# Fitting an antibody to ribosomal protein bS20

The surface this binder covers on small ribosomal subunit protein bS20, from Chlamydiia, is mostly helical. It is rich in lysine and arginine, with hydrophobic side chains between them. None of these binders has been made or tested, and both structures and binding effects are computed.

Target: MATKKDGKKAKRPTADKRMIQNEKRRVQNKNFRSKVKTAIKAFDKAAKETNTESVQSTLSAAHALLDKAAKRGIFKLNKTRRTKSRLALRAAAIKA

Starting antibody Fv: VH: DVQLQESGPGLVKPSQSLSLTCTVTGYSITSGYDWNWIRQFPGNELEWMGYISYSGSTSYNPSLKSRISITRDTSKNQFFLQLNPVTTEDTATYYCARLMDPASTDAYWGQGTLVTVSA VL: DIKMTQSPSLMSASPGEKVTMTCSASSSDGFIYWYQQKPRSSPKPWIYLADTLASGVPARFSGSGSGTSYSLTISSMEAEDAATYYCQQDDDPAITFGAGTKLEIK

A model of the two together, with the target as the first chain:
Amino acid sequence: MATKKDGKKAKRPTADKRMIQNEKRRVQNKNFRSKVKTAIKAFDKAAKETNTESVQSTLSAAHALLDKAAKRGIFKLNKTRRTKSRLALRAAAIKA
Amino acid sequence: DVQLQESGPGLVKPSQSLSLTCTVTGYSITSGYDWNWIRQFPGNELEWMGYISYSGSTSYNPSLKSRISITRDTSKNQFFLQLNPVTTEDTATYYCARLMDPASTDAYWGQGTLVTVSA
Amino acid sequence: DIKMTQSPSLMSASPGEKVTMTCSASSSDGFIYWYQQKPRSSPKPWIYLADTLASGVPARFSGSGSGTSYSLTISSMEAEDAATYYCQQDDDPAITFGAGTKLEIK
Repeated sequence: MATKKDGKKAKRPTADKRMIQNEKRRVQNKNFRSKVKTAIKAFDKAAKETNTESVQSTLSAAHALLDKAAKRGIFKLNKTRRTKSRLALRAAAIKA
Repeated sequence: DVQLQESGPGLVKPSQSLSLTCTVTGYSITSGYDWNWIRQFPGNELEWMGYISYSGSTSYNPSLKSRISITRDTSKNQFFLQLNPVTTEDTATYYCARLMDPASTDAYWGQGTLVTVSA
Repeated sequence: DIKMTQSPSLMSASPGEKVTMTCSASSSDGFIYWYQQKPRSSPKPWIYLADTLASGVPARFSGSGSGTSYSLTISSMEAEDAATYYCQQDDDPAITFGAGTKLEIK
């Protein structure tokens, strides 16, 4: 069975390719986790200022990033659901 | 102001059940958050024991899962800890708490209640 | 996901010294919090989401870190800062505390 489809590939060893991919993934995940935390902090600031418009916009942004983090496997699904629910409850208490 | 206060017996014999009550004022335990039990051993180590969420769902520390039960009485705004059976290694100060989480920079701990497990 | 490591377990600092203590989290996606506890008192919220000071915390405190490595820093030690500091990770469904760093004033 020819592995020679090698096809397109440069003659890079498989181990080197995996190392490059692993590092890229690690950096992307780190950046994404940082974005999630930043969005949650922006929500917290809006909630403390009781700025209802900012609360809703920052809530929506945080929810979107949490959903994307779950889709990418960065956060566990249950963690995402729980965090979103808590943020929504806090937002509702301010509006009400 | 949200306040939590522990109550229950301070002395329990080995092999018996430890039962504690947390009374919450200033916030309804069904309105949000998780309502936790945490204990602090004589060497100051903190151990999270478990919580009951605002929805009534529970989560327990795996190390305690066979011995712990957390329940609530929403009409009295109280939640309860039962640990059964206990040994002398369960001697600790027991706290009920609402911890910081992504939705809250605030945390509220009771004053703590010392429970000694001794023959 | 069963243990956080805090270092050192005990340290001392003179007034005005910079203090740094560390916490190694068991999960890289964890939400990290710090609590301050003084003798005969329950823990108090201190640092939210690794780097945001809780209400009433003096500006000389700061938090930093990402992934599994976090620190709490006091830029200039004051006598009232003597306490035990606990880091905590919320990594659903488990919540884990570090063993604490006891900070004493010289």

H: and L: mark the binder's heavy and light chains, each numbered sequentially, and unprefixed residues belong to the target. Each variant is compared with the parent, the best design so far.

## Variant 1

Problem: Is the prediction a gain, a loss or no change from H:Gly32 to Tyr, in CDR-H1?

Solution: A predicted loss. The glycine only grazes Leu89. Tyrosine lies against Arg86, Leu89 and Arg90 and hydrogen-bonds to the Arg86 backbone, but L:Tyr48 leaves Asp44. Accommodating the ring may disturb the fit elsewhere.

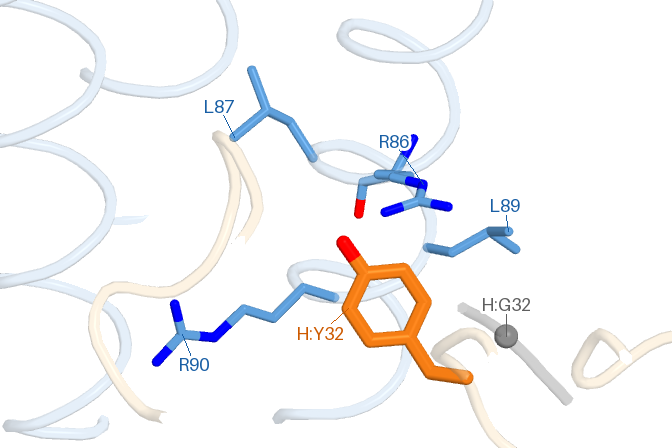
H:Gly32 to Tyr near Arg86, Leu89 and Arg90, with the old side chain gray, the new one orange and target residues blue. Throughout, dashed lines are the polar contacts of just the one model drawn; the text follows the consensus of the predictions, so the two can differ.

## Variant 2

Problem: Does H:Thr105 to Glu, in CDR-H3, reduce predicted binding?

Solution: No, predicted binding holds. Glutamate keeps the threonine's packing against Lys48 and adds a salt bridge to it, but also sits near the negative Asp44. Attraction and repulsion plausibly cancel, and the parent stays.

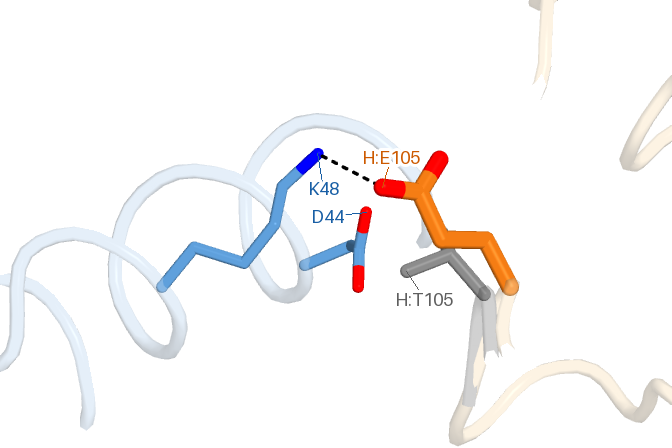
H:Thr105 to Glu beside Asp44 and Lys48.

## Variant 3

Problem: What would you expect from H:Thr105 to Asn together with L:Asp29 to Tyr and L:Phe31 to Leu, both in CDR-L1?

Solution: Probably weaker binding. H:Asn105 trades Lys48 for a hydrogen bond to Asp44. L:Tyr29 rests on Ile74 instead of Phe75, and Lys79 loses its salt bridges to both L:Asp29 and L:Asp91. L:Leu31 touches Lys79 but misses Lys37 and Ile40, which the ring covered. Lost packing and lost charge pairing could both contribute.

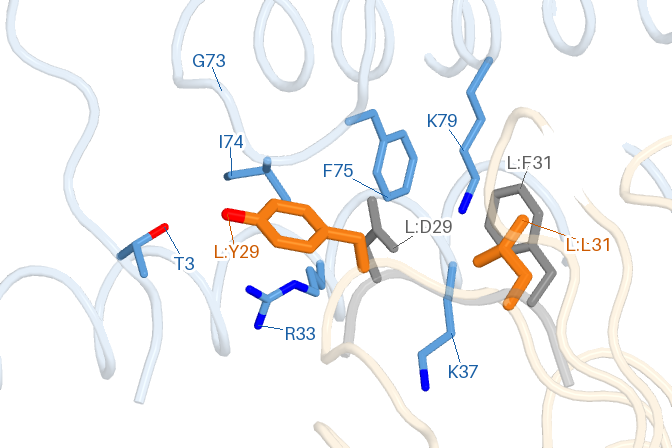
L:Asp29 to Tyr and L:Phe31 to Leu near Lys37, Ile74, Phe75 and Lys79.

## Variant 4

Problem: Would L:Asp92 to Gly, in CDR-L3, make this a worse or a better binder?

Solution: Neither, by prediction. The aspartate leans on Asn78 and Lys79 without forming a salt bridge, while glycine only brushes Lys79 and Arg82. That packing seems dispensable.

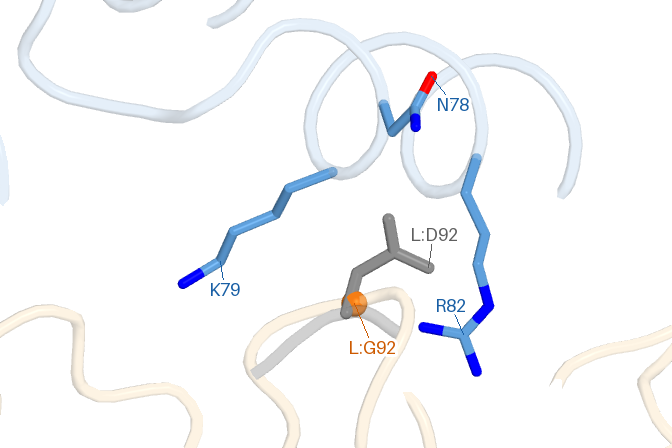
L:Asp92 to Gly near Asn78, Lys79 and Arg82.

## Variant 5

Problem: What does L:Phe31 to Arg do to affinity for the target?

Solution: It sharply reduces predicted affinity. Arginine hydrogen-bonds to Thr83, but abandons Lys37 and Ile40 and brings positive charge up against Lys79. L:Asp51 gains a salt bridge to Lys37, yet packing on Lys41, Asp44 and Lys48 disappears. The site appears to suit a neutral ring, which can cover isoleucine and the hydrocarbon stems of lysines without repulsion.

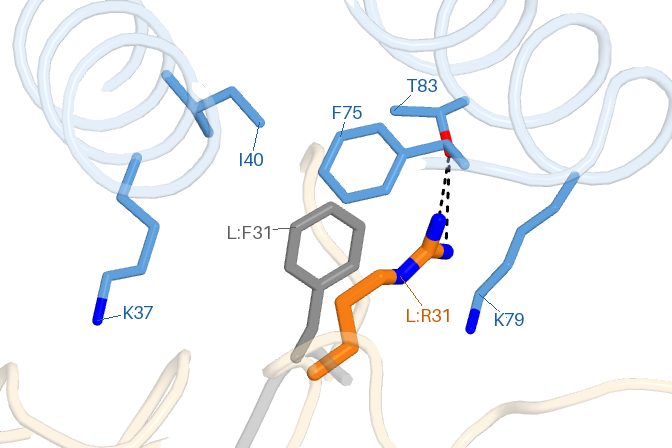
L:Phe31 to Arg among Lys37, Ile40, Lys79 and Thr83.

## Variant 6

Problem: Gain, loss or no change from H:Ala103 to Gly, in CDR-H3?

Solution: No predicted change. Removing the methyl group ends packing on Arg86 and Leu87, but the backbone hydrogen bond to Arg90 needs no side chain and survives. New contacts, from H:Tyr33 to Arg90 and from L:Tyr48 to Asp44, may compensate.

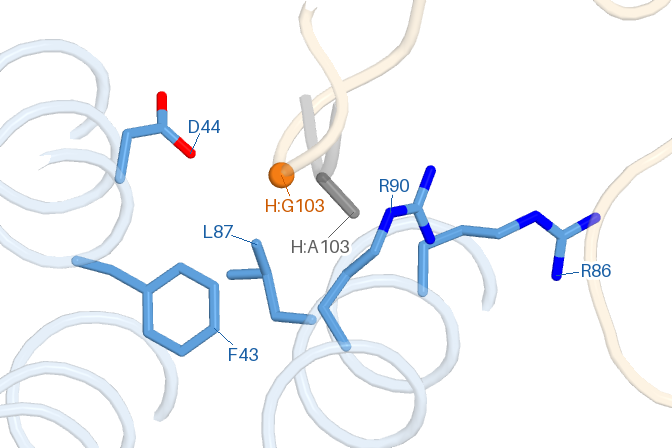
H:Ala103 to Gly near Arg86, Leu87 and Arg90.

## Variant 7

Problem: Does L:Gly30 to Asp, in CDR-L1, weaken binding?

Solution: No, modelled binding stays about level. Glycine hardly reaches Lys37 or Lys79, and aspartate rests against Lys37 without a salt bridge. Meanwhile H:Asp34 loses its bridge to Arg82, and L:Asp91 its bridge to Lys79. Adding an acid near a basic surface evidently guarantees nothing.

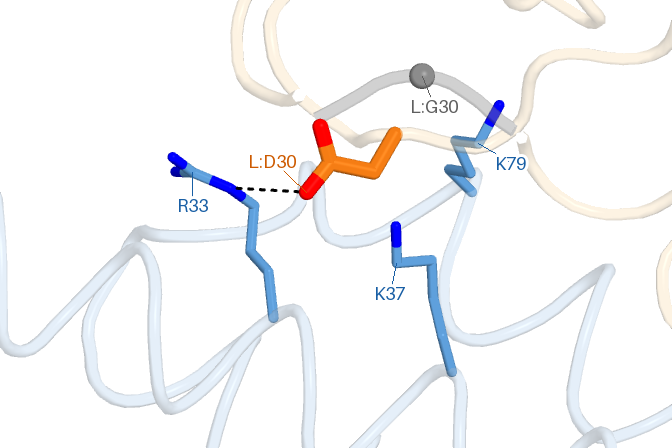
L:Gly30 to Asp near Arg33, Lys37 and Lys79.

## Variant 8

Problem: What, if anything, would you expect H:Gly32 to Arg to do to binding strength?

Solution: Probably nothing. Arginine adds packing on Leu89 and Arg90, perhaps offset by repulsion from the latter. Since this long, flexible side chain is tolerated, the tyrosine's trouble in variant 1 may be its rigid shape more than its size.

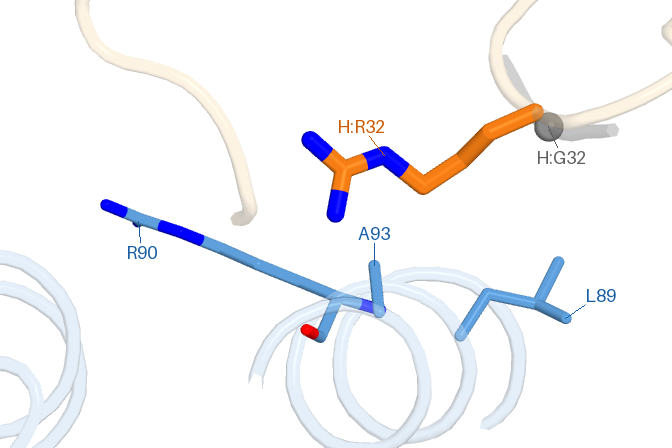
H:Gly32 to Arg beside Leu89, Arg90 and Ala93.

## Variant 9

Problem: Hypothetically, would H:Ala103 to Val, H:Ser104 to Thr and L:Asp29 to Ser make binding worse or better?

Solution: Much worse, as modelled. H:Val103 keeps the alanine's contacts, and H:Thr104, like the serine, scarcely meets the target. L:Ser29 keeps a backbone hydrogen bond to Lys79 but loses the salt bridge and the Phe75 contact. Elsewhere, contacts with Lys37 grow while packing on Ile40, Asp44 and Lys48 is lost. Two adjacent branched side chains might distort CDR-H3, but no single mutation can be blamed.

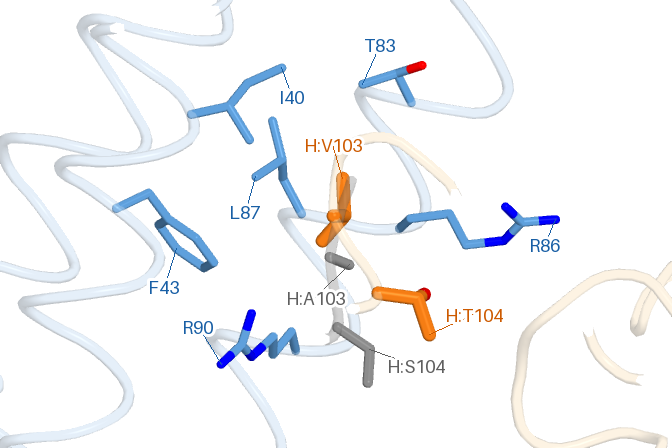
H:Ala103 to Val and H:Ser104 to Thr near Arg86, Leu87 and Arg90.

## Variant 10

Problem: What does H:Pro102 to Gln, in CDR-H3, do to affinity?

Solution: It raises predicted affinity, and this variant becomes the parent. Proline lies against Ile40 and Thr83, but its side chain cannot hydrogen-bond. Glutamine both packs against and hydrogen-bonds to Thr83 and Arg86, and L:Asp92 gains contact with Arg82. A neutral amide likely suits this spot because it can pair with both a hydroxyl and a guanidinium group.

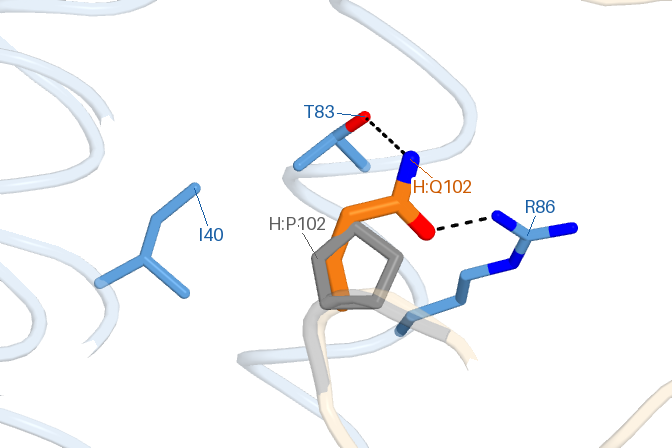
H:Pro102 to Gln among Ile40, Thr83 and Arg86.

## Variant 11

Problem: Gain, loss or no change from H:Asp101 to Glu, in CDR-H3?

Solution: A computed loss. The salt bridge to Arg86 remains, but the packing against it goes. H:Gln102 also loses hold of Arg86, and H:Ala103 stops packing on Arg90. New contacts with Arg86, Lys48 and Arg33 elsewhere do not make up for this. The extra methylene probably upsets the arrangement around Arg86.

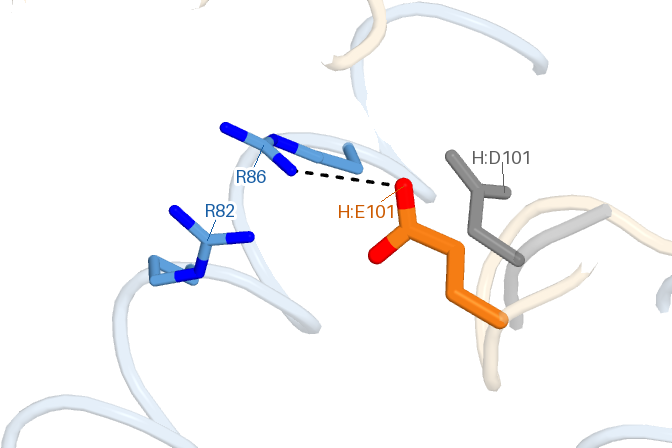
H:Asp101 to Glu near Arg82 and Arg86.

## Variant 12

Problem: Does combining L:Asp29 to Val with L:Asp90 to Glu and L:Asp92 to Glu, both in CDR-L3, reduce binding?

Solution: No, it increases predicted binding, and all three mutations pass into the new parent. L:Val29 gives up the aspartate's contacts with Arg33, Phe75 and Lys79, only skimming Arg33. L:Glu90 switches its salt bridge from Arg86 to Lys79, while L:Glu92 leaves Lys79 and Arg82 and hardly touches Lys76. Elsewhere, L:Ser28 hydrogen-bonds to Arg33, H:Thr105 hydrogen-bonds to Asp44, and H:Gln102 leaves Thr83. The interface seems to resettle, and the credit cannot be divided.

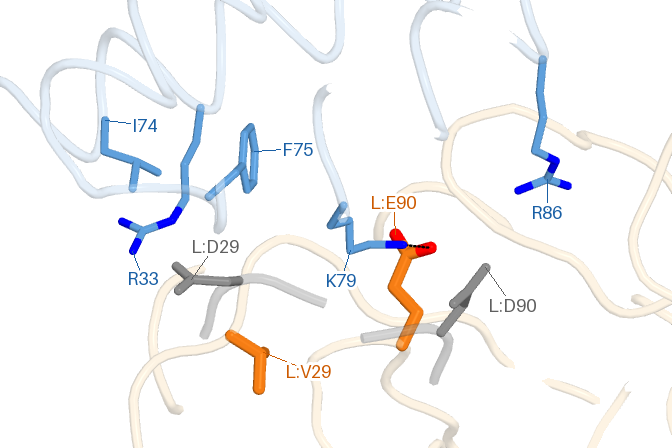
L:Asp29 to Val and L:Asp90 to Glu near Arg33, Phe75, Lys79 and Arg86.

## Variant 13

Problem: What would you expect from H:Ser53 to Val and H:Tyr54 to Asp, in CDR-H2, with L:Ser28 to Arg, in CDR-L1?

Solution: Probably far weaker binding. Position H:53 stays marginal. H:Asp54 bridges to Arg86 but gives up the tyrosine's packing on Leu89. L:Arg28 replaces the hydrogen bond to Arg33 with packing that puts its charge near both Arg26 and Arg33. Contacts with Val36, Ile40 and Lys41 also go. Repulsion and lost hydrophobic cover are both plausible causes.

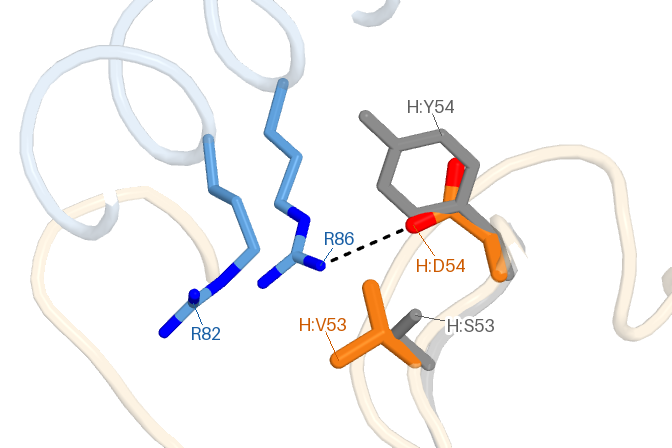
H:Tyr54 to Asp and H:Ser53 to Val near Arg82 and Arg86, with the old binder laid onto the new pose.

## Variant 14

Problem: Would H:Ser53 to Thr, H:Ala103 to Gly and L:Ser28 to Thr make binding worse or better?

Solution: Worse, by prediction. Neither threonine keeps a lasting contact, so the hydrogen bond to Arg33 is gone. H:Gly103 again keeps only its backbone bond to Arg90, and H:Gln102 shifts from Ile40 to Thr83. The glycine alone was tolerated in variant 6, which casts suspicion on the threonines, although the parent was different then.

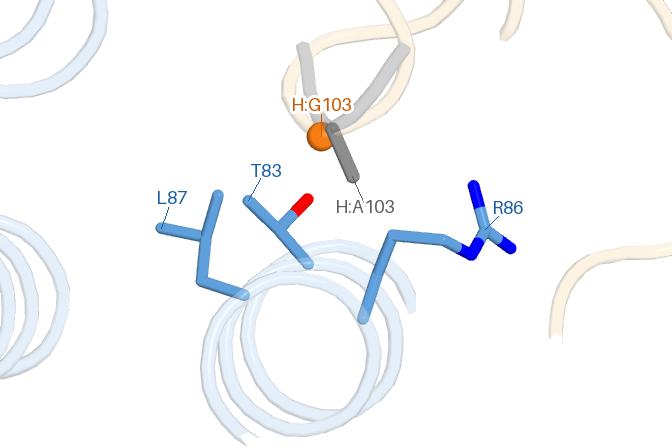
H:Ala103 to Gly near Thr83, Arg86 and Leu87.

## Variant 15

Problem: What does H:Tyr51 to Asp, in CDR-H2, do to affinity?

Solution: It greatly reduces computed affinity. Tyrosine hydrogen-bonds to Arg82, whereas the much shorter aspartate hardly reaches it. H:Asp101 also loses its salt bridge to Arg86. A complementary charge seems of little use without the length to deliver it.

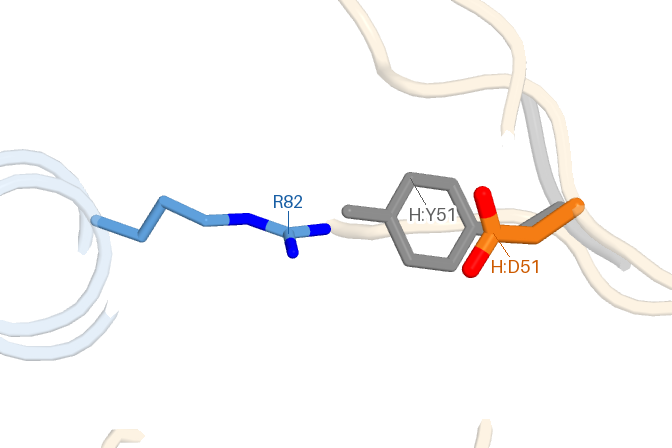
H:Tyr51 to Asp beside Arg82.

## Variant 16

Problem: Gain, loss or no change from H:Asp34 to Leu, in CDR-H1, with H:Thr105 to Ser and L:Gly30 to Arg?

Solution: A large predicted loss. The variant cannot be placed reliably on the target, so its contacts are unknown. In the parent, H:Asp34 bridges to Arg82 and Arg86, H:Thr105 holds Asp44, and L:Gly30 lies near Arg33 and Phe75. Removing a central acid and adding positive charge could each hurt, but their effects are not separated.

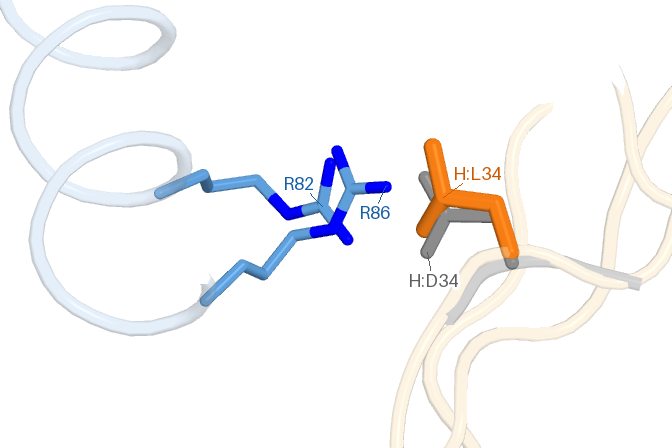
H:Asp34 to Leu near Arg82 and Arg86, with the variant laid onto the parent's pose.

## Variant 17

Problem: Does H:Tyr33 to Leu, in CDR-H1, reduce binding?

Solution: Yes, it reduces predicted binding. Tyrosine only brushes Arg86 and Arg90, while leucine packs against Arg90. L:Glu90 gains a backbone hydrogen bond to Lys79, and L:Phe31 slips off Val36. These contacts do not clearly explain the loss.

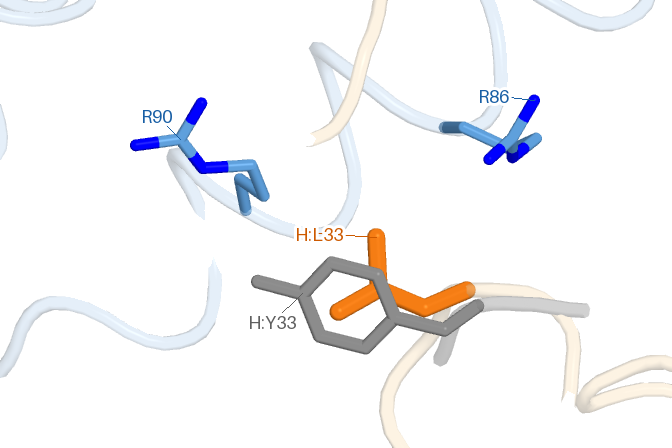
H:Tyr33 to Leu near Arg86 and Arg90.

## Variant 18

Problem: What would you expect H:Gln102 to Asp to do to binding strength?

Solution: Probably weaken it. Aspartate forms salt bridges to Lys79 and Arg86 and a hydrogen bond to Thr83, but gives up the glutamine's packing on Ile40. L:Glu90 picks up Arg82, while H:Asp34 and H:Tyr51 both lose it and L:Phe31 leaves Val36. The new pairs may not repay the disruption and the cost of stripping water from a charge.

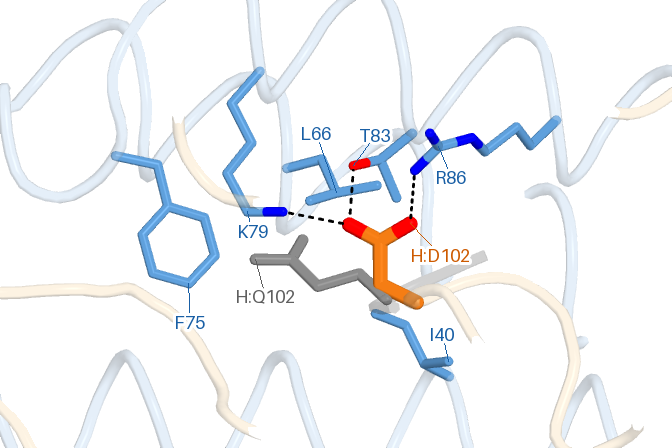
H:Gln102 to Asp among Ile40, Lys79, Thr83 and Arg86.

## What this target wants

The best design is variant 12, which carries H:Pro102 to Gln, L:Asp29 to Val, L:Asp90 to Glu and L:Asp92 to Glu. It is predicted to bind better than the start, and its interface is modelled with confidence.

Final design: VH: DVQLQESGPGLVKPSQSLSLTCTVTGYSITSGYDWNWIRQFPGNELEWMGYISYSGSTSYNPSLKSRISITRDTSKNQFFLQLNPVTTEDTATYYCARLMDQASTDAYWGQGTLVTVSA VL: DIKMTQSPSLMSASPGEKVTMTCSASSSVGFIYWYQQKPRSSPKPWIYLADTLASGVPARFSGSGSGTSYSLTISSMEAEDAATYYCQQEDEPAITFGAGTKLEIK

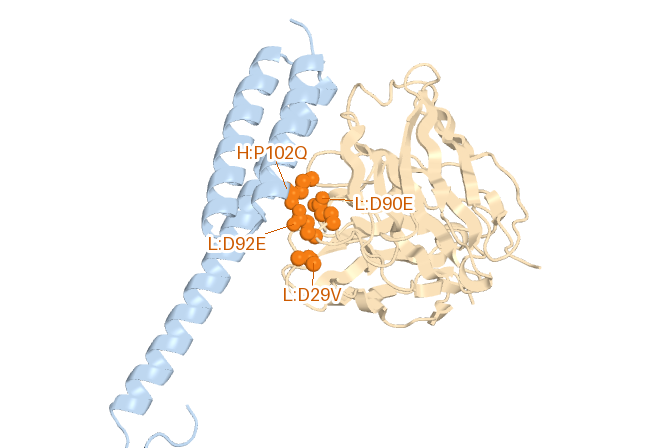
The whole final complex, with the target pale blue, the binder pale orange and side chains that differ from the start shown as orange spheres.

The predictions favor well-placed acids against the target's basic core: H:Asp34 for Arg82 and Arg86, the short H:Asp101 for Arg86, and L:Glu90 for Lys79. L:Asp51 adds a salt bridge to Lys37, though it was never varied.

They also favor keeping aromatic side chains. H:Tyr51 reaches Arg82, L:Phe31 covers Arg33, Val36, Lys37 and Phe75, and H:Tyr33 matters despite little direct contact. H:Tyr54 covers Leu89, although it was changed only alongside other mutations. At H:102, neutral glutamine, which ends up against Ile40, is preferred to proline or aspartate. Small residues appear to suit the rest, with H:Ala103 presenting its backbone to Arg90, and L:Ser28 and H:Thr105 hydrogen-bonding to Arg33 and Asp44.

The predictions argue against positive charge at L:31 and possibly elsewhere in CDR-L1, against tyrosine at H:32, and against trading established packing or hydrogen bonds for extra acids, however basic the target looks.